An exposed β-strand poses a particular chemical problem: a binder must replace the water around its backbone with well-aligned hydrogen bonds while accommodating the oily and charged side chains nearby. Here such a strand, flanked by helices and loops, belongs to the spindle assembly checkpoint component MAD1 from Pleistophoridae, and its partner is a 75-residue minibinder. Every structure and effect below is computed, and none is measured.

Target sequence: MDELYKKYVDLLKENSTLKLRIAALEHELSKNGETGRAVHDHKENENNAFLIERIDRLEKEKLVWDRAGAGCTTGAHQEEIKQLNDHYKAILKDFRTNITGLLGFKVDMIDDAVHLHSLYSFDRSDVFSFNVNGSCYEMVNNHFAEGYKREIETYVVKGRSVPALLAHVTLDLFSKRTFQ

Starting binder: SNEPLFRISLESQEAYPIIMEAKRLLANGEKVPPELREMLKLAVRAAEIARDNDLTGIEEVLALAQELMAKVKAQ

Here is the predicted structure of the unmutated complex.
Amino acid sequence: MDELYKKYVDLLKENSTLKLRIAALEHELSKNGETGRAVHDHKENENNAFLIERIDRLEKEKLVWDRAGAGCTTGAHQEEIKQLNDHYKAILKDFRTNITGLLGFKVDMIDDAVHLHSLYSFDRSDVFSFNVNGSCYEMVNNHFAEGYKREIETYVVKGRSVPALLAHVTLDLFSKRTFQ
Amino acid sequence: SNEPLFRISLESQEAYPIIMEAKRLLANGEKVPPELREMLKLAVRAAEIARDNDLTGIEEVLALAQELMAKVKAQ
């Protein structure tokens, strides 16, 4: 009796919570009308936050160095800055190499855009380009992407998966190279 | 104007497998109490609305859906 009553009460509580959330989502939907406005929320690219914090710390260290009248350049301090830069360059290079080798796309990040070039592409212009804002991606319309409009409809518009699209494209390009 | 071919968020992509598993459990839920089944249906509806419109707070709805799915699997 008491165990069954507790289960019932818990279910009623969860039901009320979900009904309130559905109402809030429906209100939000009628108010906004587009997903693009939700993209403007405060969600930042978390990968960039780490790098931005490191840069800020280095800038503060440089300011302290400048204020101490260390206008004389000590070789150890300048060498430490160089070693940190070389270390980050090596990490980024290794990351790019590994993503290319394991996921099959060369990744270029330029001016808040991400460009994916398949290892199996036939042309240097065969690129998927995305404008990135936080964790939201907008695919740029170009000739290469237009060639996959049917697959975009299937895998992204209906399937809500960019990874599924990219996997299809990888298989498609690999097959075309093999048959050629 | 540069109209994109699509717009999609990471969160909406992460929602897909959770929604599909919840629907699978609902389809196979002969032993599920009716109240728990109705709550999972509501959570799926909320998740689909949030996913399809990239609405904020989808993580909370997905967490509730996963909690309900754990209760269903415990039946």

Initially, the binder's strand pairs with target Y137 and M139, while its first two helices reach neighboring loops. Each design makes a substitution in the template, the best binder so far, and is compared with it.

## R7F in the strand

Is R7F predicted to be deleterious to binding? Yes, it is. Binder R7 lies against target C136 and E138, forming a salt bridge with the latter. Phenylalanine has no charge to offer that carboxylate, which may explain the loss, although the design yields no reliable pose to inspect.

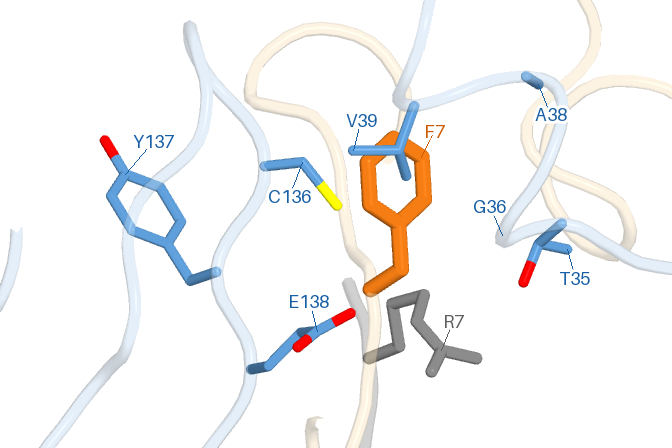
R7F is overlaid on the template's pose near target C136, Y137 and E138, with the old side chain gray, the new one orange and target residues blue. Each close-up shows one of several predicted models, with close polar atoms joined by dashes; the text goes by what most predictions agree on, which may be fewer bonds.

## L55E in a loop

Does L55E make a better or a worse predicted binder? Neither; it stays comparable. Binder L55 has no consistent target contact, whereas glutamate hydrogen-bonds to target Y8 in a shifted pose. Binder Y16 gains contact with target G159 and R160, but binder D54 loses its salt bridge to R160, so the changes may cancel. L55 is retained.

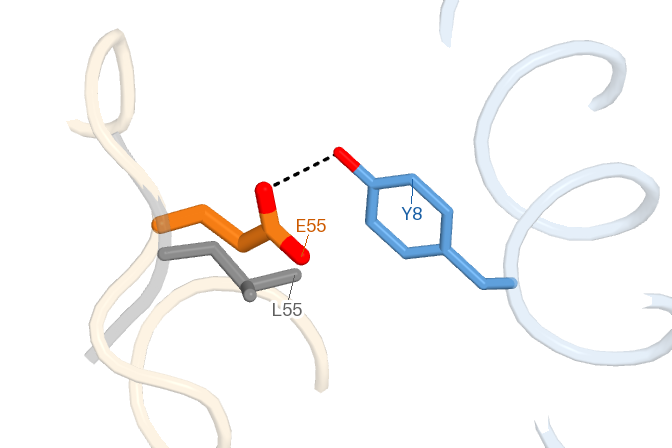
L55E is shown by target Y8, with the old binder overlaid on the new pose.

## L55D in a loop

What happens to predicted binding with L55D? It is roughly unchanged. The pose moves, but the short aspartate, like leucine, finds no lasting partner on the target. A negative charge here is apparently not enough in itself.

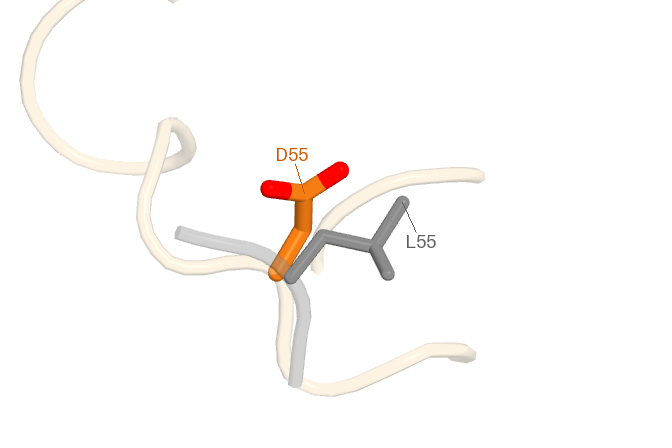
L55D is shown with the old binder overlaid on the new pose and no target residue close enough to draw.

## R51H in helix 2

What does R51H do to predicted affinity? It leaves it about the same. Binder R51 rests against target R160 and shares a hydrogen bond with it involving backbone. Histidine keeps the packing without that bond, suggesting the bond contributes little. The template stands.

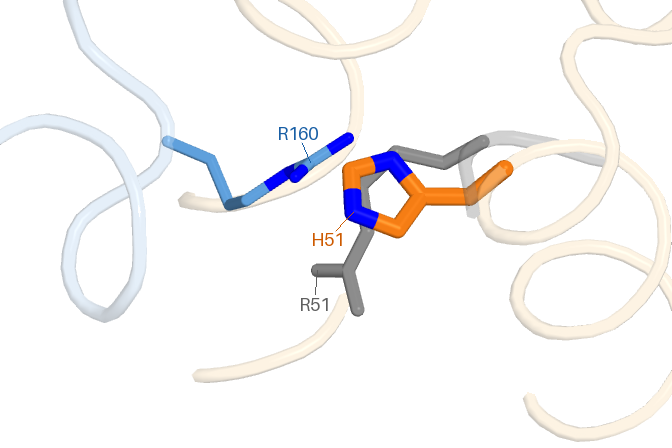
R51H is shown beside target R160.

## L25K in helix 1

Is the L25K design expected to bind more tightly than the template? Yes, far more tightly. Neither side chain at binder position 25 steadily touches the target, yet the pose shifts. Binder L5 gains target I152, and binder Y16 contacts G159 and hydrogen-bonds to the K158 backbone. Meanwhile, binder R7, L10 and R51 lose packing against target C136, S135 and R160, respectively.

Lysine suits solvent better than leucine and might favor this arrangement indirectly, but the contacts do not establish a cause. L25K becomes the template.

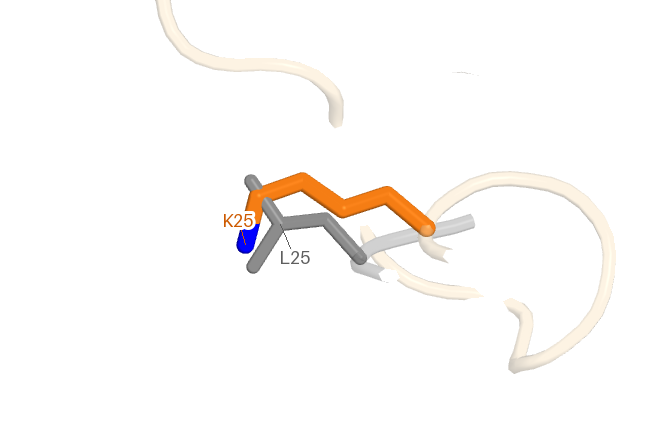
L25K is shown with no target residue close enough to draw.

## L5I in the strand

Does L5I raise predicted binding? It doesn't; binding is flat. Isoleucine preserves binder L5's backbone hydrogen bond to target M139 and its packing with M139, N141, A145 and I152, giving up only K149. Either aliphatic shape seems adequate, and leucine stays.

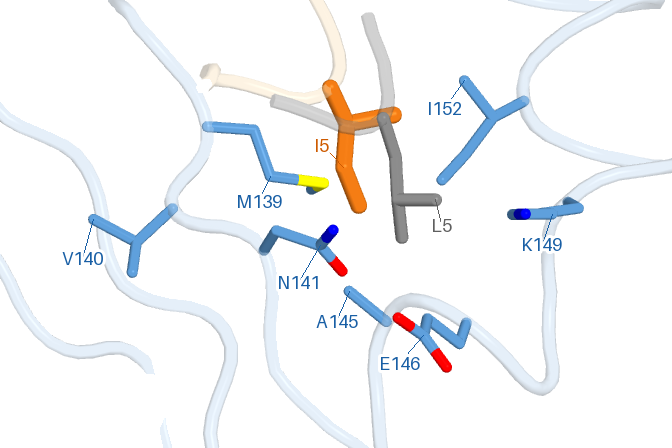
L5I is shown among target M139, N141, A145, K149 and I152.

## Q13M in helix 1

Is Q13M deleterious to predicted binding? No, it is neutral. Binder Q13 touches target V162 and hydrogen-bonds to its backbone. Methionine gives up that bond but spreads across Y137, R160, S161 and V162. Elsewhere, binder I8 reaches target V156, L10 touches S135, and S12 bonds to R160. These gains plausibly offset the lost bond, and the template is unchanged.

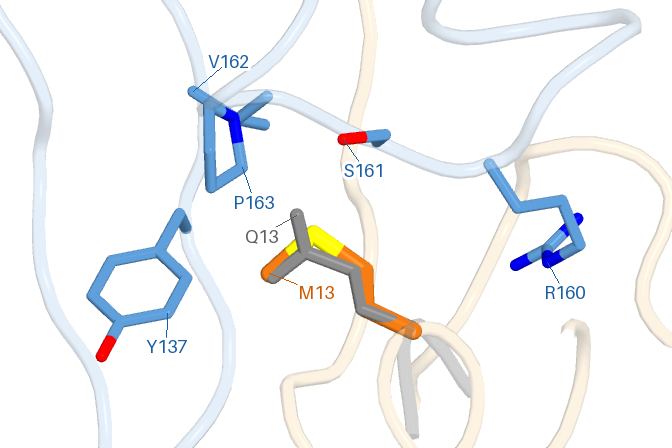
Q13M is shown near target Y137, R160, S161 and V162.

## I8F in the strand

Does I8F make a better or a worse binder in the model? A much worse one. Both residues pair with the backbone of target Y137, but the ring packs against F130, Y137 and V162 instead of R160. Binder L10 and Q13 gain target Y137 and P163, respectively, while L5 loses I152 and both L10 and E11 lose their hydrogen bonds to S135. The extra bulk appears to disturb neighboring interactions that matter more than its new packing.

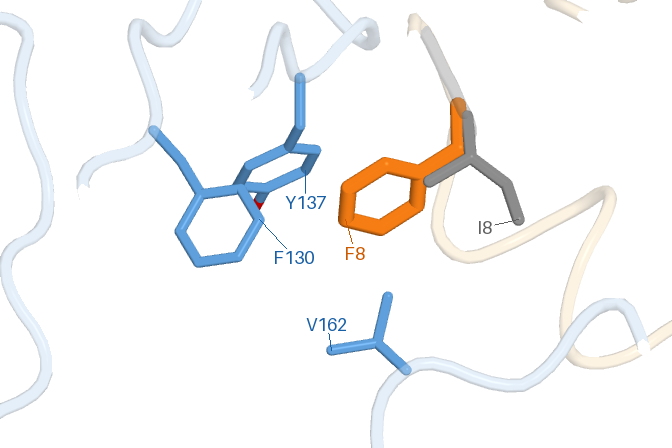
I8F is shown against target F130, Y137 and V162, with the old binder overlaid on the new pose.

## R7N in the strand

What happens to predicted binding with R7N? It gets weaker. Asparagine still touches target E138 but cannot form arginine's salt bridge, and a new contact between binder L55 and target C136 does not compensate. Since both an aromatic and a neutral polar replacement fare worse, the charge pair probably matters.

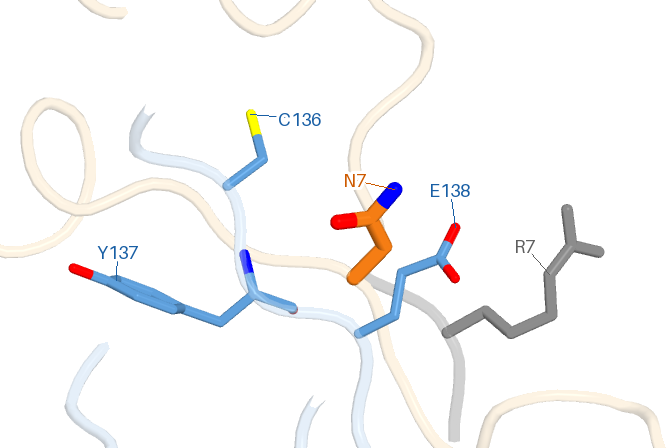
R7N is shown beside target C136, Y137 and E138.

## I8V in the strand

What does I8V do to computed affinity? It lowers it. Valine keeps the backbone bond to target Y137, but the pose shifts and it leans on Y137 instead of R160. Both the smaller and the larger replacement lose R160, suggesting that isoleucine's size and shape suit this spot.

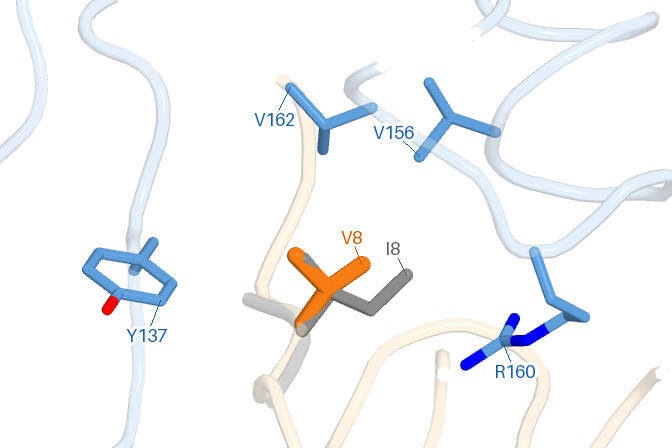
I8V is shown near target Y137, V156, R160 and V162, with the old binder overlaid on the new pose.

## F6L in the strand

Is the F6L design predicted to bind more tightly than the template? No; binding is much weaker. Binder F6 sits in a hydrophobic cluster of target F130, M139, I152, V156 and V162. Leucine keeps the backbone bond to M139 but packs only with M139 and V156. Binder L5 also loses target A145 and I152, though binder T56 gains V157. The broad ring likely fills a space that leucine cannot.

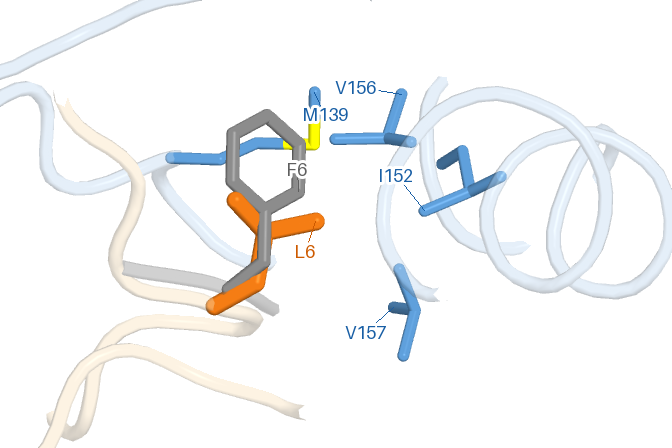
F6L is shown near target M139, I152, V156 and V157, with the old binder overlaid on the new pose.

## E3A near the N-terminus

Does E3A raise expected binding? It doesn't; there is little change. Glutamate and alanine at this binder loop position both merely graze target N141, so the carboxylate seems dispensable. The substitution is not carried forward.

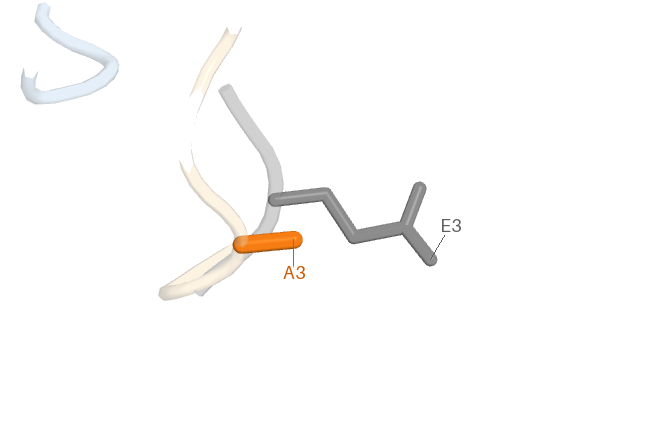
E3A is shown with no target residue close enough to draw.

## L55E alongside K25

Is L55E predicted to be deleterious now that the template carries K25? No; it is advantageous. Binder L55 only brushes target C136, whereas glutamate forms a salt bridge with R160. Binder S12 also hydrogen-bonds to R160, R7 regains C136, and I8 reaches V156.

The same substitution was neutral earlier, when it met target Y8, so its value seems to depend on a pose that offers it a positive partner. L25K/L55E becomes the template.

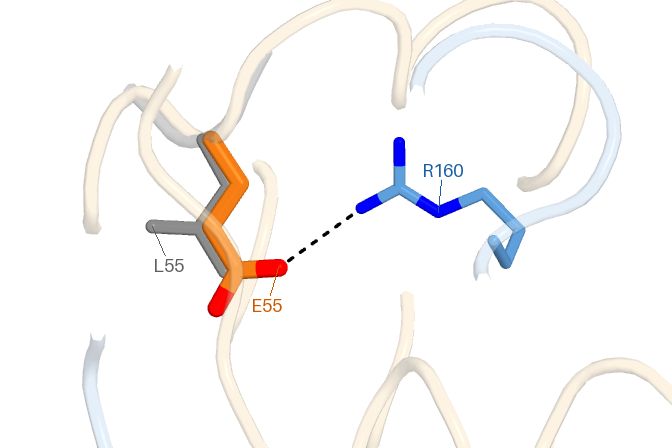
L55E is shown beside target R160, with the old binder overlaid on the new pose.

## Y16E in helix 1

Does Y16E make a better or a worse predicted binder? A far worse one. Binder Y16 lies over target G159 and R160 and hydrogen-bonds to the K158 backbone. Glutamate might seem suited to this basic loop, but it lacks tyrosine's flat ring and hydroxyl donor. Losing those is a likely cause, though no dependable pose emerges to confirm it.

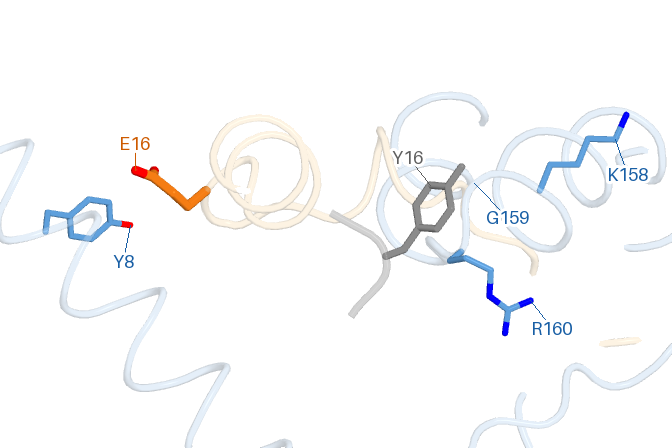
Y16E is overlaid on the template's pose near target K158, G159 and R160.

## L10R in helix 1

What happens to modelled binding with L10R? It stays much the same. Arginine keeps binder L10's backbone bond to target S135, adds packing with S135 and Y137, and hydrogen-bonds to Y137. The cost of ordering and desolvating this flexible side chain may cancel those gains. Leucine remains.

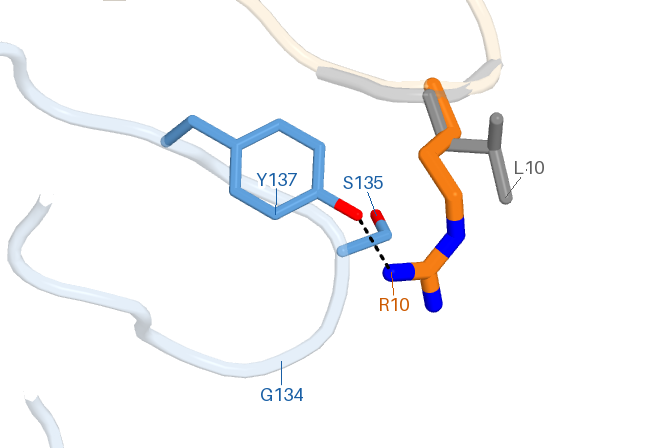
L10R is shown near target G134, S135 and Y137.

## I49L in helix 2

What does I49L do to predicted affinity? It lowers it sharply. Binder I49 has no persistent target contact, and the leucine design cannot be placed with confidence, so contacts offer no explanation. The different branching might disrupt the binder's own packing, but that is conjecture.

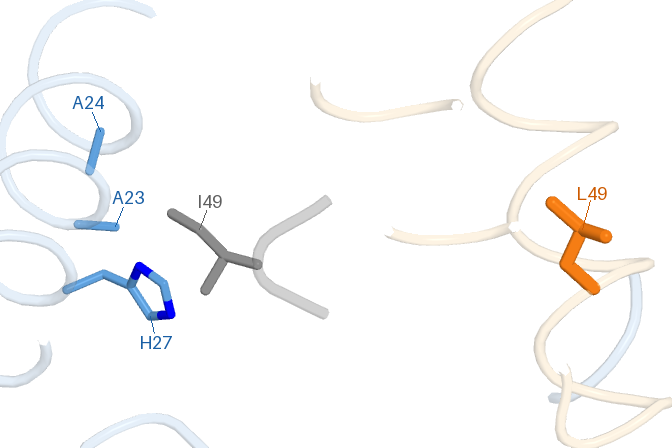
I49L is overlaid on the template's pose near target A23, A24 and H27.

## What this target favors

The best design is L25K/L55E, which has a confidently modelled interface and is predicted to bind far better than the starting binder.

Final binder: SNEPLFRISLESQEAYPIIMEAKRKLANGEKVPPELREMLKLAVRAAEIARDNDETGIEEVLALAQELMAKVKAQ

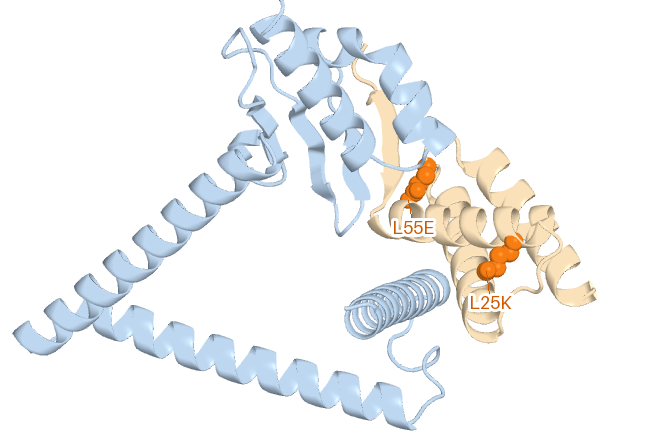
The final complex shows the target in pale blue and the binder in pale orange, with the L25K and L55E side chains as orange spheres.

The predictions favor a binder strand paired with target Y137 and M139. It needs a broad aromatic side chain at position 6 for the hydrophobic cluster, a positive one at 7 for target E138, and isoleucine at 8, beside V156 and R160. Leucine or isoleucine serves at 5.

At the target's K158–R160 loop, they favor tyrosine at binder position 16 and glutamate at 55, the latter helping only with lysine at 25, itself away from the interface. Binder positions 3, 10, 13 and 51 tolerate the replacements tried.

The predictions argue against shrinking binder F6, resizing I8, neutralizing R7 or making Y16 acidic. They also favor preserving I49, since even a conservative substitution without steady target contact can be costly.